Q: The target is the bacterial 3-oxoacyl-[acyl-carrier-protein] reductase FabG: MNLGLSGRRAAVAAASSGLGLAAARALAAEGARVAICGRDRERLGAAVRSLGDGARGVIADVGTPEGATAFVREAQDALGGVDVLVTNAGGPPPGGFATTPLDAYHAALDLNLMSTVAMCRAAVPAMQERGWGRVVAITSITVRQPIPTMILSNTARAGATGFLKTLALEVAKDGVTVNSLLPGFHATERLRTLRGGDWDKVAGEIPAGRVGDPADFGSFVAFLCSEQARFVTGSAIPVDGGEYAGLL

The starting design is a nanobody: EVQLVESGGGLVQPGGSLTLSCAASGSTSGINDMAWYRQAPGKKRELVAGISIDGYTMYMDSVKGRFTISRDNAKNSVYLQMNSLRAEDTAVYYCAAQVRLRGSIFKAVLYWGQGTLVTVSS

This is the structural model for those sequences.
């Protein structure tokens, strides 16, 4: 199957490790020219080298709207434009209502809501002008079912989902699709190094009987960016092995 | 069934430094994100800094630039390096770990250590 991604220009945020890097790898494997960002120069450099010759690295902190905007602009300069935008960022601290100070909400909203808004504002108008574009936001299964100890993440990512849906409806006529992926548990490098971890026990809590493979997640990102996926837009799609049990 | 034990608290002069450590034991395979909180006398316990399972850090404005949170996933430990300490940093510091419970990934509990006292005084 030819996904039609050869020569497309892809910006993948916060992609020095984890699911962001898996997405970048899958896009590069399909012949896209990829720019990624990260905060750590050495980790980012290693990730860029692993993506092949022509991949570009940008030191940026997408935890602020300014850093998120700068990443996309630098990716546009380095690649000659951006056809595919994968938004991604780290997560805020755990906590509940009683112990979360008000100013923590501002930081979490910047990290997991405004980062996506800012990157889309920087990239999407040019996609509309060219009549082709793909936006895929990596969020979390907690958008569908919030986890009680994650009030900051739950708040910000739910807000981002509302923005993404609204954007999708507005730009669909211009050949731009906007979707989000809601990952459940995946076997990232960081999770593999946890001491005392028992992956069989974690897998037993997932209906599929296994944790997700980051490479498979990246392949699904690449498919959503394909020509074949042009009718898929405005969706928030669980990638969770059935962890979310709700009908809709 | 996660136990968290803090260490490293003590008395220090303004401008000084301390490193807090927190070690998790018990059923640690479910540990996800971790954080440091503090509670000054007569005040509510409040977030200081957090670190996600994948290493992303976030700091409250009052400590940003002075404190550094880190974790060692192999040892199930989290650390707080506190520099340029001020009198207002005096508090009992608590380690917290989010643990996802068996039987549902949507059930999670935040476990707390017993706290370690930090006193910043001349």

How does it sit on FabG?

A: Every structure and binding effect here is a computer prediction, not a measurement. Numbering is sequential along each chain. The nanobody's framework residues Y37, L47 and M60, with M58 of CDR2, cover FabG's proline-rich stretch from P92 to A107. CDR2's I53 meets target L191 and L194, while CDR3 reaches target I141, F185 and E243.

Q: Each mutant is compared with the parent, the best design so far. What happens with the nanobody mutations G50->N and I53->M in CDR2?

A: G50 grazes target P93, and I53, besides meeting those leucines, makes a backbone hydrogen bond to target R190. The pair is predicted to be strongly deleterious, so the parent stays. No reliable pose emerges, leaving no contacts to show which mutation is responsible.

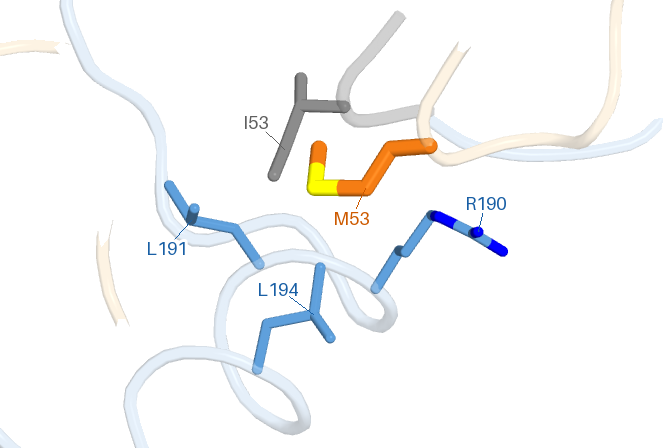
I53->M is shown with the old side chain gray, the new one orange, and target R190, L191 and L194 blue. In every panel, a dashed line is a polar contact in that particular model; only those that persist from model to model count as bonds in the text.

Q: What about F106->L and V109->Q in CDR3?

A: F106 lies against target I141, Q145, E243 and Y244, while V109 only brushes target T149. This mutant is computed to be favorable and becomes the parent. L106 keeps those neighbors, adds target T142 and hydrogen-bonds through its backbone to E243. Q109 has no lasting contact, but binder R102 gains backbone bonds to target G204 and E205. Leucine may let the loop settle better, though this pair alone cannot assign credit.

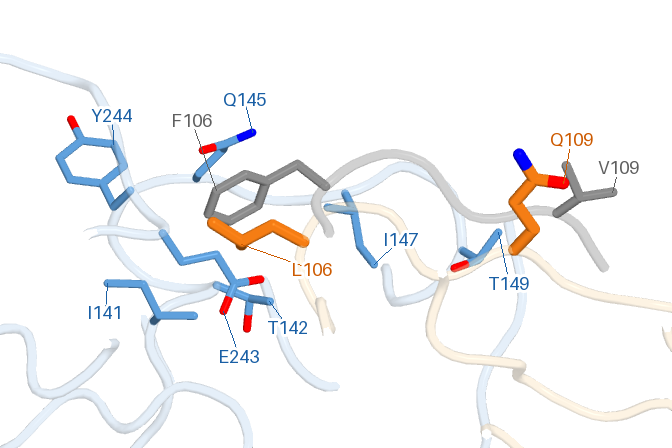
F106->L and V109->Q are shown with target I141, T142, Q145, T149, E243 and Y244.

Q: And A35->L in CDR1?

A: A35 lightly touches target P93 and P94. Leucine is computed to be strongly unfavorable and is dropped. The complex has no dependable pose, perhaps because a larger side chain cannot fit against these rigid prolines.

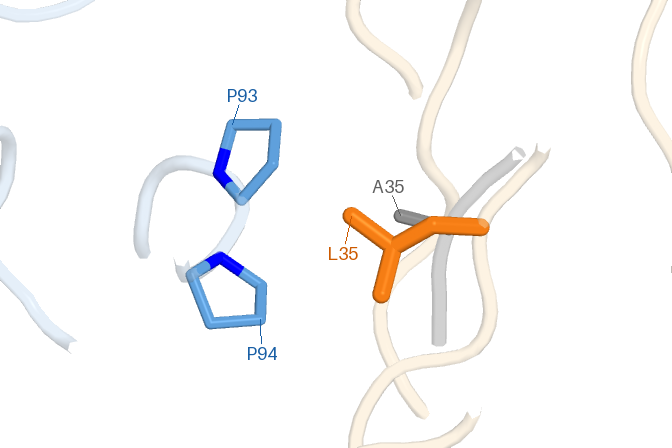
A35->L is shown beside target P93 and P94.

Q: How does L101->K in CDR3 fare?

A: L101 only skims target E205. The mutation is predicted to be beneficial and joins the parent. K101 also just skims E205, so direct contacts do not explain the gain. A positive charge near that acidic residue may help.

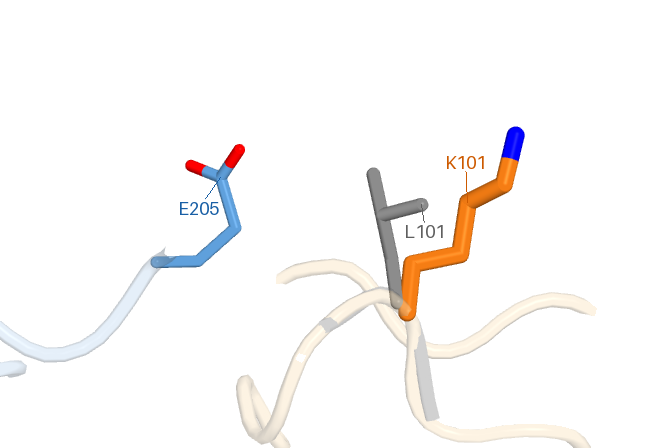
L101->K is shown beside target E205.

Q: What does L110->V do, further along CDR3?

A: L110 rests on target P94 and T149. Valine is predicted to be strongly deleterious, so leucine stays. V110 retains T149 but loses P94, as does binder D33. The shorter side chain probably cannot span both target residues.

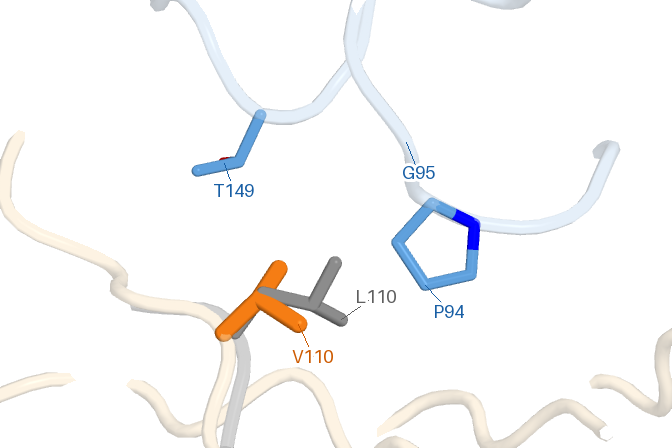
L110->V is shown with target P94, G95 and T149.

Q: And D54->T in CDR2?

A: In the parent, D54 lies against target R190 and forms a salt bridge with it. The change is computed to be unfavorable and is not kept. T54 has no steady partner, and binder I53 loses target L191, although binder M58 gains target L111. Losing the charge pair is the likely cost.

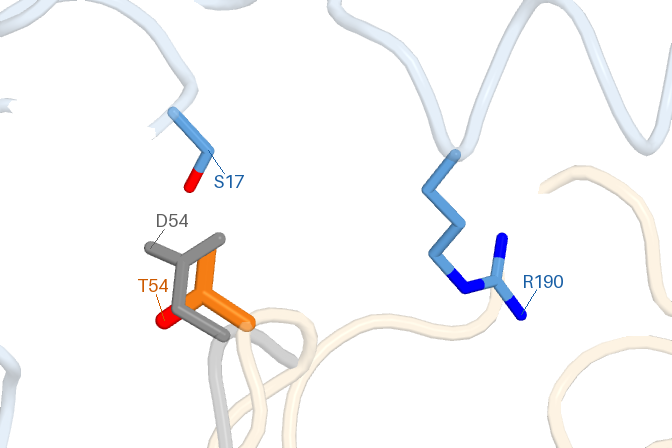
D54->T is shown with target S17 and R190.

Q: What about I105->S with L106->V in CDR3?

A: I105 sits against target G184 and F185, and L106 occupies the patch around target I141 and Y244. Both make backbone hydrogen bonds to target E243. Together the mutations are predicted to be deleterious, and neither is kept. S105 retains G184 and adds hydrogen bonds to E243 and the F185 backbone, while V106 touches only target Q145 and E243. Binder Q98 and K101 gain polar links to target T149 and E205, respectively. These additions apparently cannot replace the lost hydrophobic contact, though either mutation could be responsible.

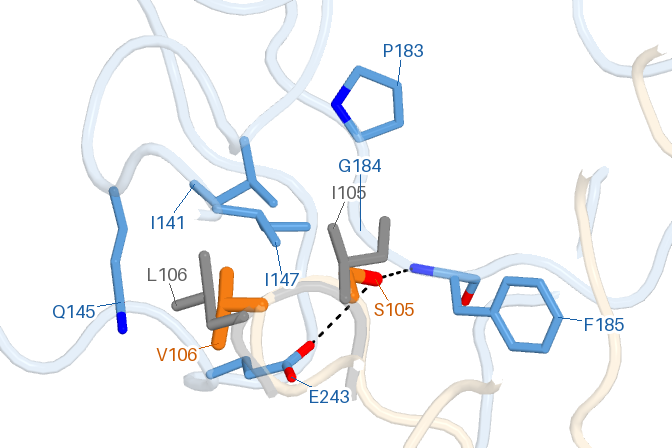
I105->S and L106->V are shown with target I141, Q145, G184, F185 and E243.

Q: And L106->F alone?

A: L106 contacts target I141, T142, Q145, E243 and Y244. Restoring phenylalanine is computed to be strongly unfavorable, so the parent keeps leucine. The ring meets target Q145, I147 and Y244 but loses the rest. Binder R102 loses its backbone bonds to target G204 and E205, although binder R100 gains salt bridges to target E205 and E243. The bulkier ring may displace the loop, and the result supports leucine's part in the earlier gain.

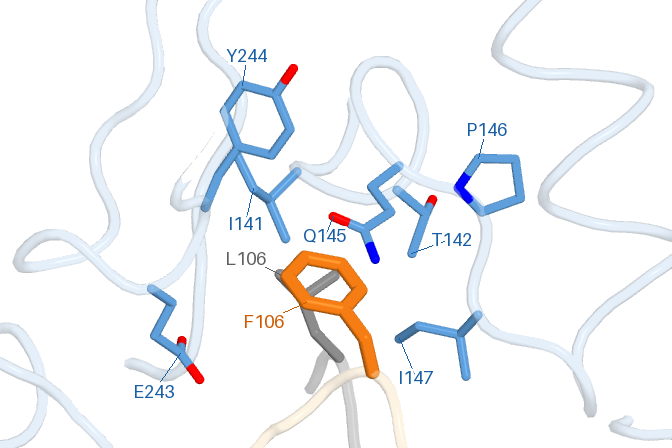
L106->F is shown with target I141, T142, Q145, I147, E243 and Y244.

Q: How does I105->P fare?

A: I105 touches target G184 and F185, with its backbone bonded to target E243. Proline is predicted to be deleterious and is set aside. P105 holds no stable contact, and binder R102 and G103 lose backbone bonds to target G204 and V202, respectively. Proline lacks an amide hydrogen and restricts the backbone, which could reshape this part of CDR3.

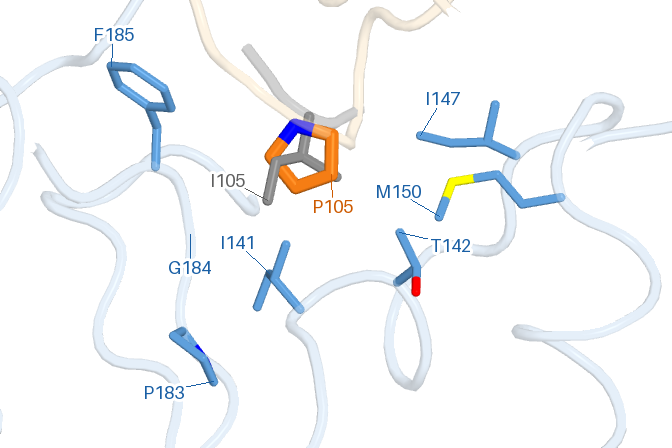
I105->P is shown with target I141, P183, G184 and F185.

Q: What if R102->S accompanies L106->F?

A: R102 lies along target G204 and E205, bonded backbone to backbone, while L106 fills its patch around target I141. The combination is computed to be unfavorable, leaving the parent unchanged. S102 scarcely reaches E205, and F106 lacks leucine's contact with target T142 and backbone bond to target E243. Both losses may matter, but the contacts do not clearly explain why the penalty is milder than for L106->F alone.

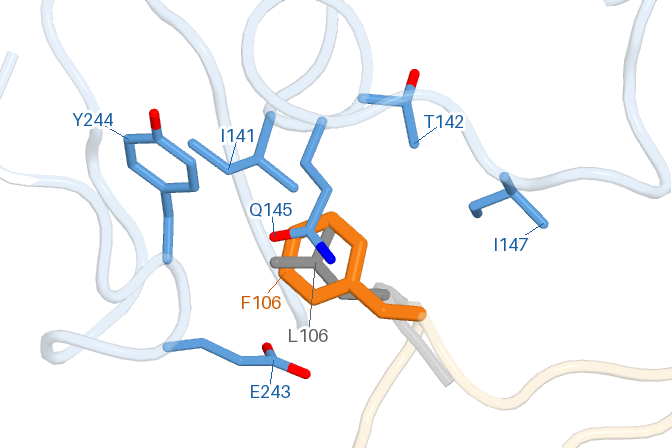
L106->F is shown with target I141, T142, Q145, I147, E243 and Y244.

Q: And L110->H?

A: L110 bridges target P94 and T149. Histidine there is predicted to be strongly deleterious and is discarded. It touches both residues too, so the contacts do not account for the drop. Taken with valine, this suggests a need for both leucine's reach and its nonpolar character.

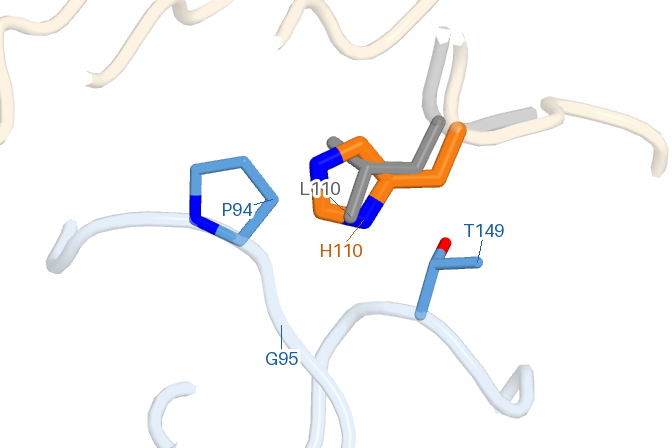
L110->H is shown with target P94, G95 and T149.

Q: What about G103->M and A108->V in CDR3?

A: G103 shares a backbone hydrogen bond with target V202, and A108 grazes target I147 and T149. This mutant is computed to be strongly unfavorable and goes no further. M103 reaches target F185, W199, V202 and V211, and V108 leans on I147. However, the V202 bond disappears, along with binder R102's bond to target G204 and the contacts of binder D33 and Q98 with target P94 and M150, respectively. Added bulk at either position may shift the loop.

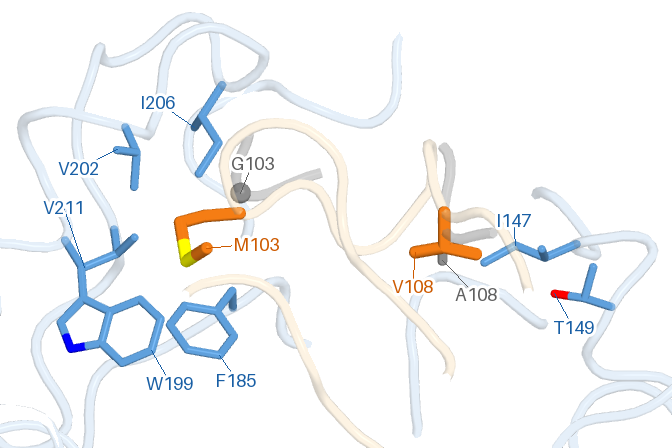
G103->M and A108->V are shown with target I147, T149, F185, W199, V202 and V211.

Q: What does L106->Y do?

A: L106 nestles among target I141, T142, Q145 and Y244, with its backbone bonded to target E243. Tyrosine is predicted to be strongly deleterious, so leucine remains. Y106 hydrogen-bonds to the I141 backbone and adds target I147, but loses T142 and the E243 bond. As with phenylalanine, an aromatic ring seems a poorer shape for this patch.

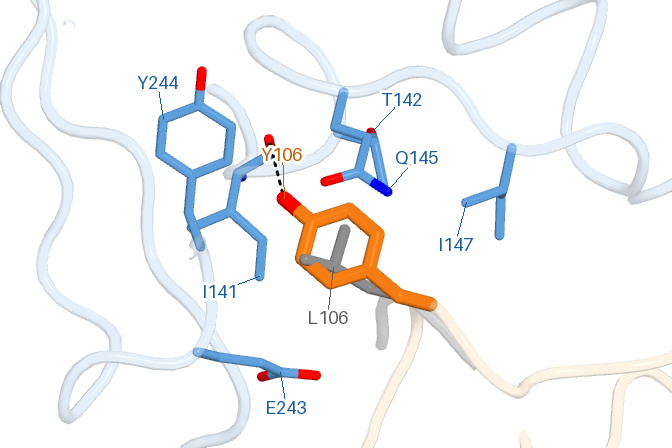
L106->Y is shown with target I141, T142, Q145, I147, E243 and Y244.

Q: And R100->L in CDR3?

A: R100 rests against target F185. The mutation is computed to be favorable and is carried forward. L100 keeps that contact, binder S29 gains a backbone hydrogen bond to target R195, and binder M58 reaches target L111. Leucine plausibly covers the aromatic ring without the cost of partly burying a charge.

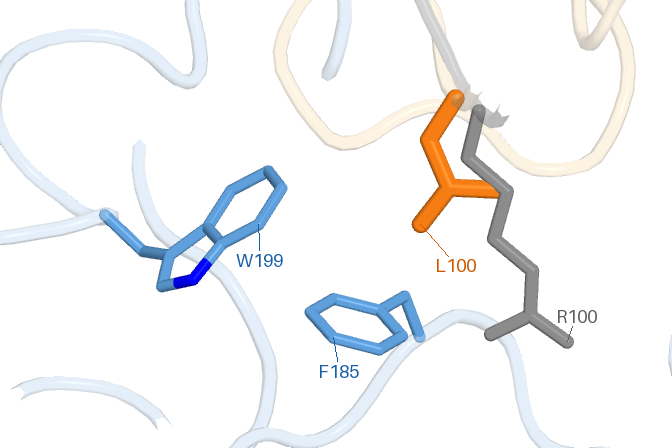
R100->L is shown with target F185 and W199.

Q: Which design is best overall?

A: It carries R100->L, L101->K, F106->L and V109->Q, which together are predicted to be strongly beneficial relative to the start, with a confidently modelled interface. Its sequence is: EVQLVESGGGLVQPGGSLTLSCAASGSTSGINDMAWYRQAPGKKRELVAGISIDGYTMYMDSVKGRFTISRDNAKNSVYLQMNSLRAEDTAVYYCAAQVLKRGSILKAQLYWGQGTLVTVSS

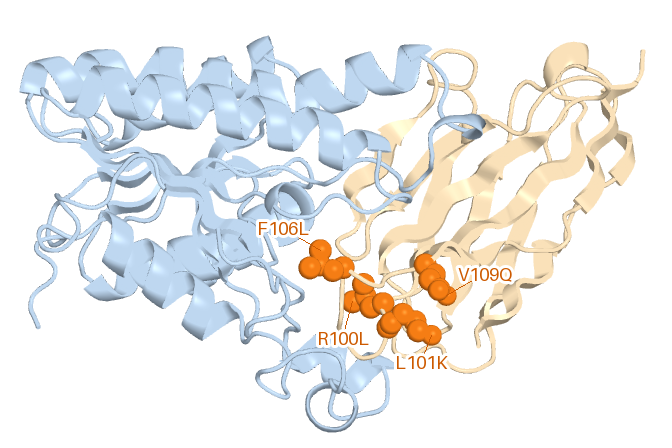
The final complex shows FabG in pale blue and the nanobody in pale orange, with side chains that differ from the start as orange spheres.

Q: What does FabG want from a binder?

A: The predictions favor aliphatic side chains of matching size in CDR3: L100 and I105 against target F185, L106 beside target I141 and T142, and L110 across target P94 and T149. Binder Y37, L47, M58 and M60 cover the proline-rich stretch, though none is varied here. Charge is favored at binder K101, near target E205, and at binder D54, although its salt bridge to target R190 is not evident in the final model.

On the nanobody, the predictions argue against aromatic rings at 106, valine or histidine at 110, proline at 105 and bulk at 35. Paired mutations also suggest caution about enlarging G50 or G103. Extra contacts tend not to pay when they cost CDR3 its backbone hydrogen bonds to FabG.